Engineer: The target is the bacterial recombination protein RecR: MAENLANHLLDEMIEALSSLPGIGRKSAFRISFHLLRLEQGLFNQFIHQLTDTKNKIKFCKRCGSYAETEICEICVSEKRDSHTFCVVEQPEDIFFIENTREFQGKYHVLNGVISPLEGIGPRDLRIKELLERIEPEQVKEVLIATNPTLEGDATADYLANQLKPISVNVTRIAYGITVGGSIELADQYTLGRAIRSRLQL

The starting design is an 81-residue minibinder: GEYDRVKELAREYIRIAERKLAEGKLSPESAAELRYLLSQIRVFLRLVQAVHAAGPDEDLLQMFKAFSEVMKRRLARYENQ

Where do they meet?

Analyst: The structures and outcomes here are all computed, with no experimental check. Residues numbered above 100 are RecR's, and the rest are the binder's. Binder helices 2 and 3 cover a largely hydrophobic surface including I114, P116, L117, L150, A154 and Y158, bordered by the charged R123, D153 and D157.

Engineer: Could E69R weaken the interaction?

Analyst: Unlikely; it is predicted to strengthen it greatly. On helix 3, glutamate only grazes RecR's D157, whereas arginine lies against it and forms a salt bridge. Binder F64 also gains contact with P116. Replacing a like charge with an opposite one probably explains the gain. This candidate becomes the current lead.

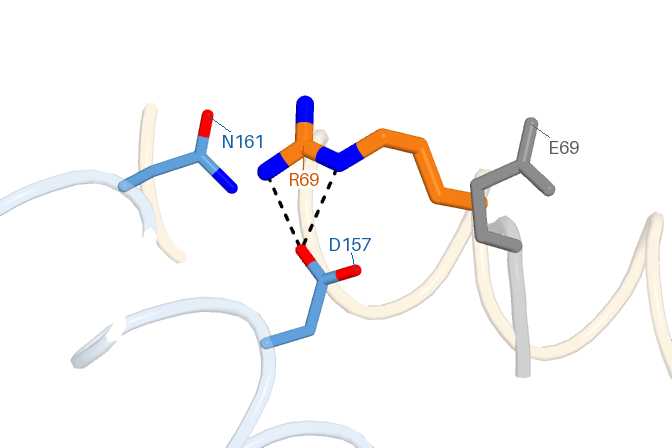
E69R is shown near RecR's D157 and N161, with the old side chain gray, the new one orange and target residues blue. Each close-up shows one of several predicted models, with close polar atoms joined by dashes; the text goes by what most predictions agree on, which may be fewer bonds.

Engineer: Would A66W bind any differently from the current lead?

Analyst: Yes, far more weakly in the prediction. This helix 3 alanine nestles against D157 and Y158, and with tryptophan the binder cannot be placed reliably. There is probably no room for the large ring, so alanine stays.

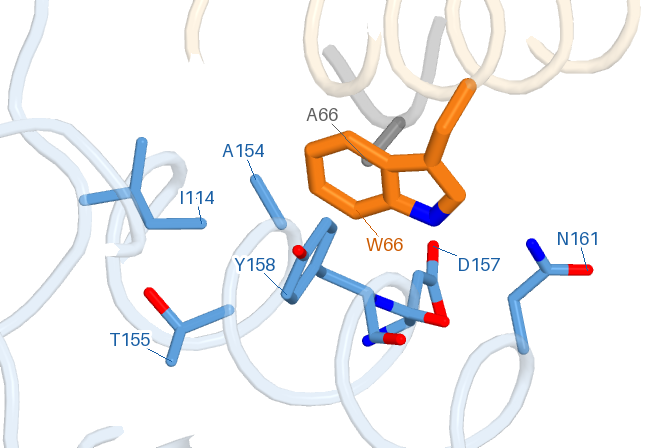
A66W is shown with RecR's A154, D157, Y158 and their neighbors.

Engineer: Tell me if R69N compromises binding.

Analyst: Yes, predicted binding suffers. The shorter, neutral asparagine hardly reaches D157, so the salt bridge goes, as does F64's contact with P116. That supports the value of a long, positive side chain here, and R69 is kept.

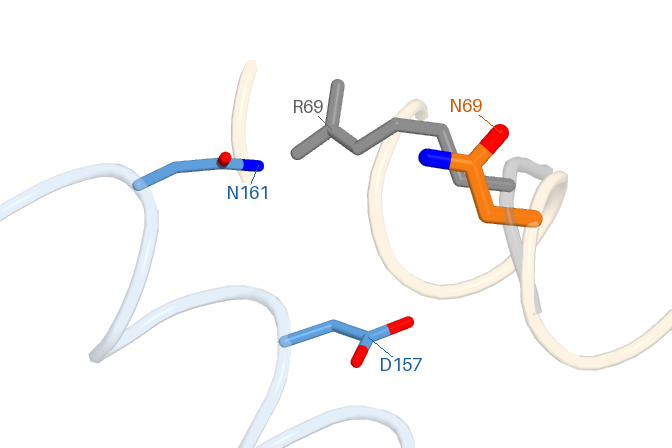
R69N is shown near RecR's D157 and N161.

Engineer: Could R74Y weaken the interaction?

Analyst: Unlikely; it is expected to strengthen it. On helix 3, arginine forms a salt bridge with D153 but sits near RecR's positive R193. Tyrosine keeps the hydrogen bonds to Y189 and the backbone of P148 and T149, and also bonds to D153 and the L150 backbone. Binder V70 gains contact with D157 and M71 with L150, while M63 and F64 leave P116. A closer fit without repulsion may help. The current lead now carries E69R and R74Y.

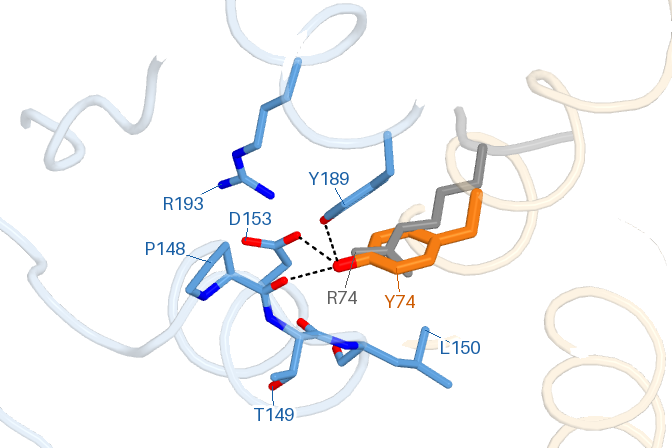
R74Y is shown among RecR's P148, T149, L150, D153, Y189 and R193.

Engineer: Would L37W change binding?

Analyst: Yes, modelled binding is much weaker. On helix 2, leucine just brushes L150. Tryptophan presses against it, but binder Q40 loses L150 and Y74 no longer rests on T149. The bulk may disturb neighboring contacts, and leucine stays.

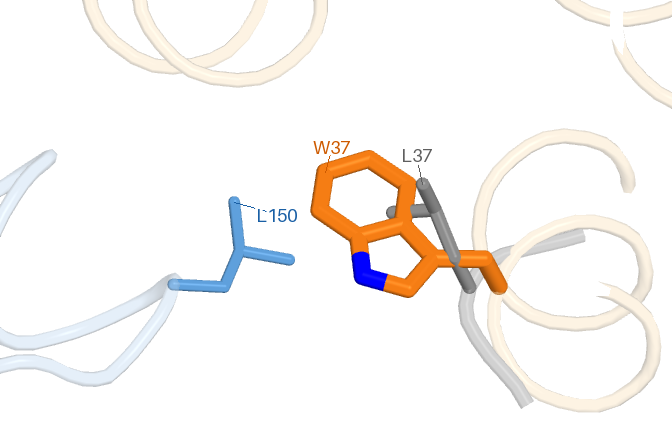
L37W is shown beside RecR's L150.

Engineer: Tell me if A66S compromises binding.

Analyst: It does, according to the prediction. Serine keeps alanine's contacts and adds hydrogen bonds to D157 and the Y158 backbone. Binder M63 gains Y158, while M71 loses L150. Burying a hydroxyl in this snug spot may cost more than its bonds return, so alanine is retained.

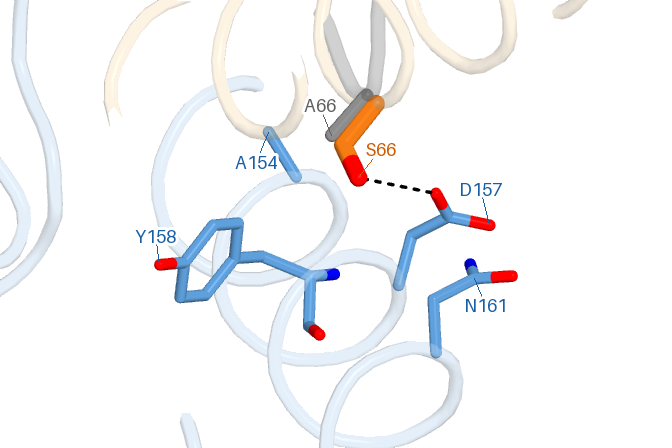
A66S is shown with RecR's A154, D157, Y158 and N161.

Engineer: Could R77K weaken the interaction?

Analyst: Unlikely; it is expected to stay similar. Late in helix 3, arginine touches and hydrogen-bonds to Y189, close to the positive R193 and R196. Lysine still touches Y189 but loses both the bond and the closeness to those charges, effects that may cancel. The current lead stands.

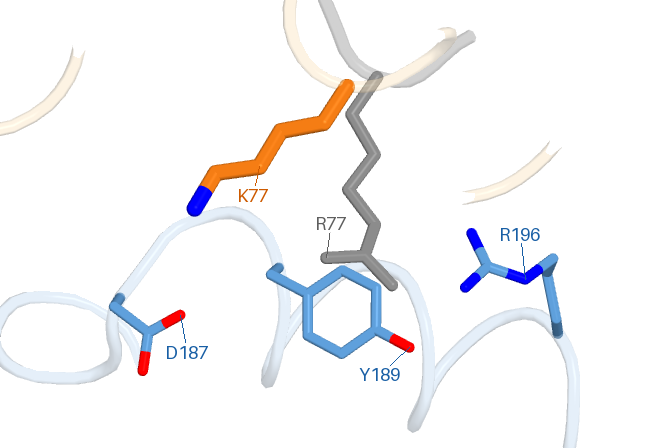
R77K is shown near RecR's D187, Y189 and R196.

Engineer: Would L47S bind any differently?

Analyst: Yes, more strongly in the prediction. On helix 2, leucine leans on P116, whereas serine hydrogen-bonds to that proline's backbone. A small polar group seems to suit the available carbonyl. L47S joins E69R and R74Y in the current lead.

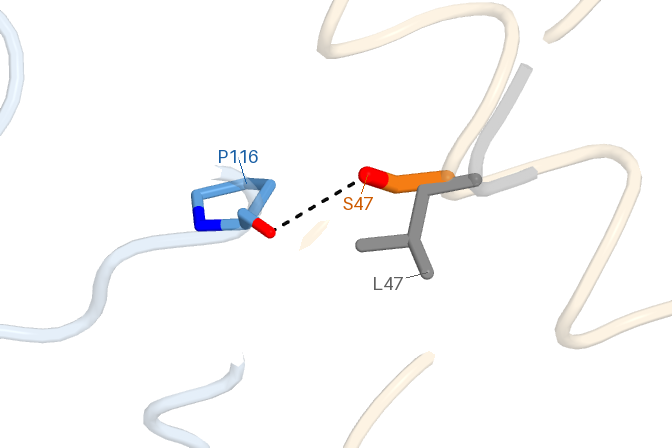
L47S is shown beside RecR's P116.

Engineer: Tell me if the reverse substitution Y74R compromises binding.

Analyst: No, computed binding is intact. Arginine trades tyrosine's hydrogen bonds with D153 and the L150 backbone for a D153 salt bridge and bonds to Y189 and the P148 backbone, again close to R193. Tyrosine's earlier advantage is not evident with S47 present, and the contacts don't show why. The current lead keeps Y74.

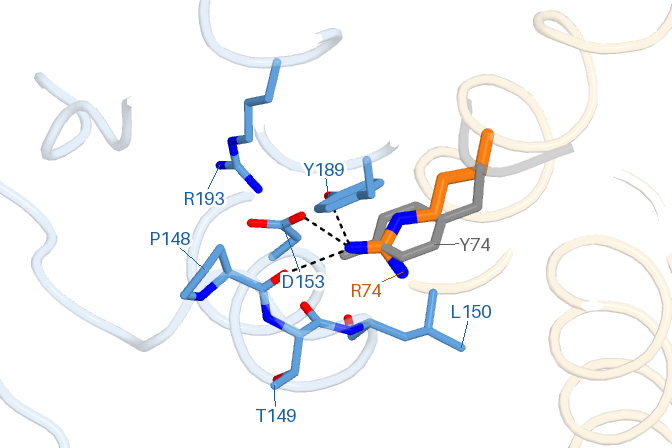
Y74R is shown among RecR's P148, T149, L150, D153, Y189 and R193.

Engineer: Could V70K weaken the interaction?

Analyst: Yes, it is predicted to weaken it severely. This helix 3 valine fits among L150, D153, A154 and D157, and lysine yields no dependable bound arrangement. Despite the nearby aspartates, the space probably needs a compact, nonpolar group. Valine stays.

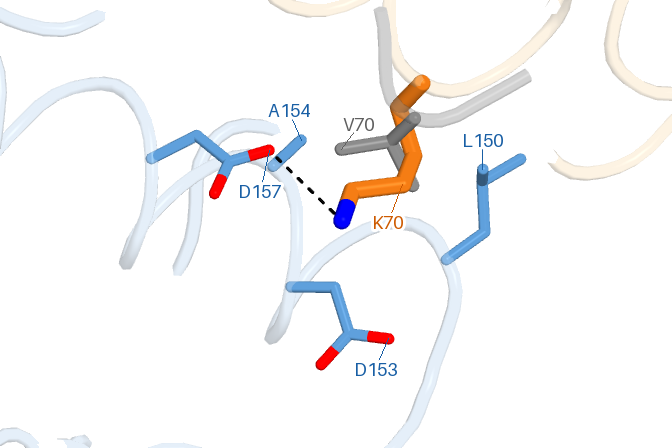
V70K is shown with RecR's L150, D153, A154 and D157.

Engineer: Would D57Y change binding?

Analyst: Yes, it is modelled as weaker. Aspartate, in the loop before helix 3, forms a salt bridge with R123, while tyrosine finds no lasting contact. Binder R73 also loses its bridge to D157. The lost charge pairing with R123 is the likely cost, and D57 is kept.

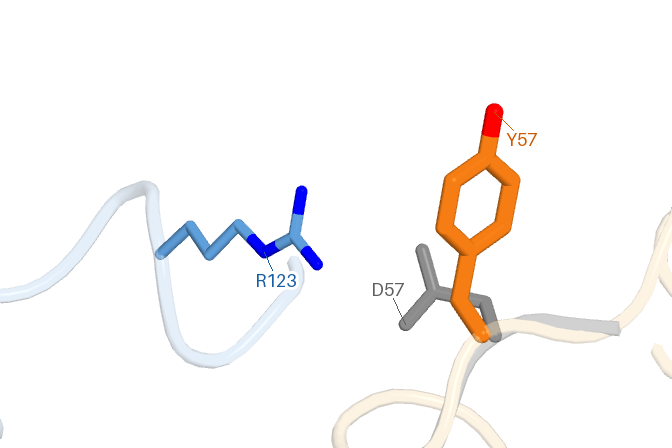
D57Y is shown near RecR's R123.

Engineer: Tell me if D59E compromises binding.

Analyst: No, predicted binding holds. At the start of helix 3, glutamate preserves aspartate's salt bridge with R123 and also lies against P122 and R123, though R73's bridge to D157 lapses. Either acid seems adequate, and the current lead is unchanged.

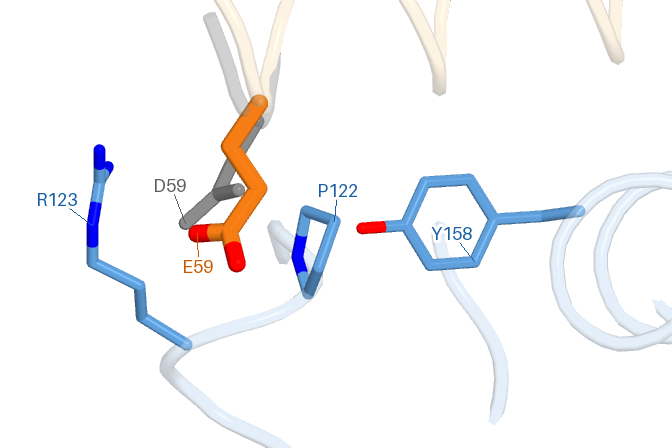
D59E is shown with RecR's P122, R123 and Y158.

Engineer: Could M63F weaken the interaction?

Analyst: Yes, a large loss is predicted. On helix 3, methionine sits against I114 and P122. Phenylalanine reaches P116 and Y158 as well, and new contacts appear elsewhere, but S47 loses its hydrogen bond to P116 and M71 loses L150. The rigid ring may shift the binder where flexible methionine adapts. M63 stays.

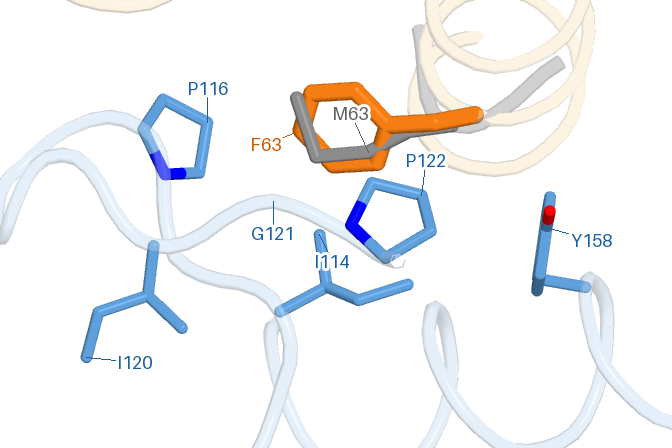
M63F is shown among RecR's I114, P116, P122, Y158 and their neighbors.

Engineer: Would R77Y bind any differently?

Analyst: No, essentially the same binding is expected. Tyrosine rests on Y189 as arginine does and removes the like charge near R196, while R73's bridge to D157 is lost. The position appears tolerant, and the current lead keeps arginine.

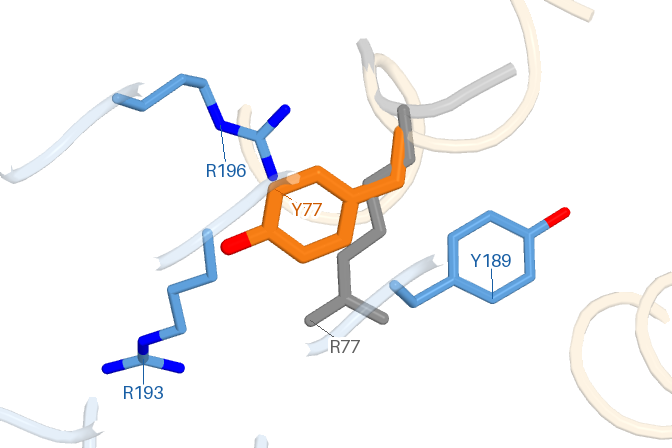
R77Y is shown near RecR's Y189, R193 and R196.

Engineer: Tell me if F44I compromises binding.

Analyst: No, modelled binding is about the same. On helix 2, phenylalanine only skims P116, whereas isoleucine settles against it. Binder Y78 gains Y189, but S47's hydrogen bond and M71's contact with L150 disappear. These changes may offset each other, and the substitution is not carried forward.

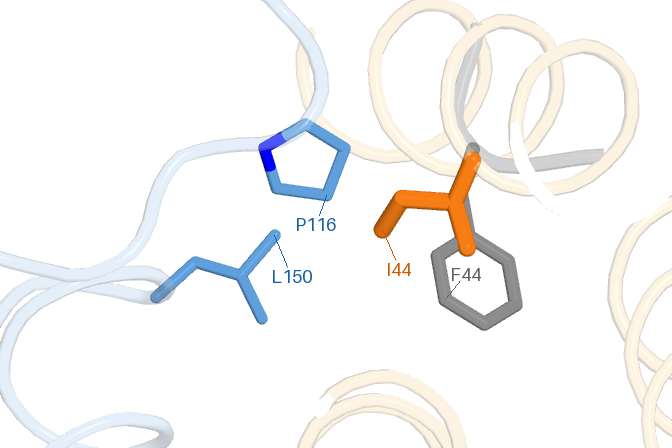
F44I is shown with RecR's P116 and L150.

Engineer: Which candidate is best overall?

Analyst: The one carrying E69R, R74Y and L47S, which has a confidently modelled interface and is predicted to bind far better than the start: GEYDRVKELAREYIRIAERKLAEGKLSPESAAELRYLLSQIRVFLRSVQAVHAAGPDEDLLQMFKAFSRVMKRYLARYENQ

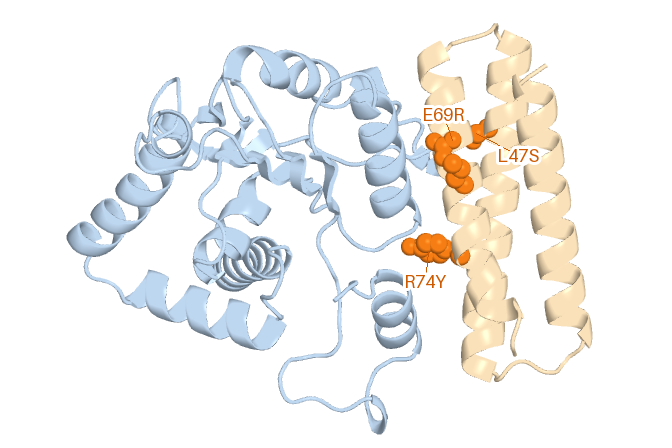
The final complex is shown with RecR pale blue, the binder pale orange and the side chains that differ from the start as orange spheres.

Engineer: What does RecR want from a binder?

Analyst: The predictions favor a closely fitted nonpolar core on helix 3: flexible M63, tiny A66 and compact V70, alongside F67, which contacts the hydrophobic surface but is never varied. Around it they favor complementary charges, with arginine at 69 for RecR's D157 and acids at 57 and 59 for its R123. Hydrogen bonds to the target backbone suit serine at 47 and tyrosine or arginine at 74, while 44 and 77 tolerate the substitutions tried.

They argue against bulky rings at 37, 63 and 66, a hydroxyl at 66, lysine at 70, and giving up the charge at 57 or 69. Added contacts alone do not ensure stronger predicted binding.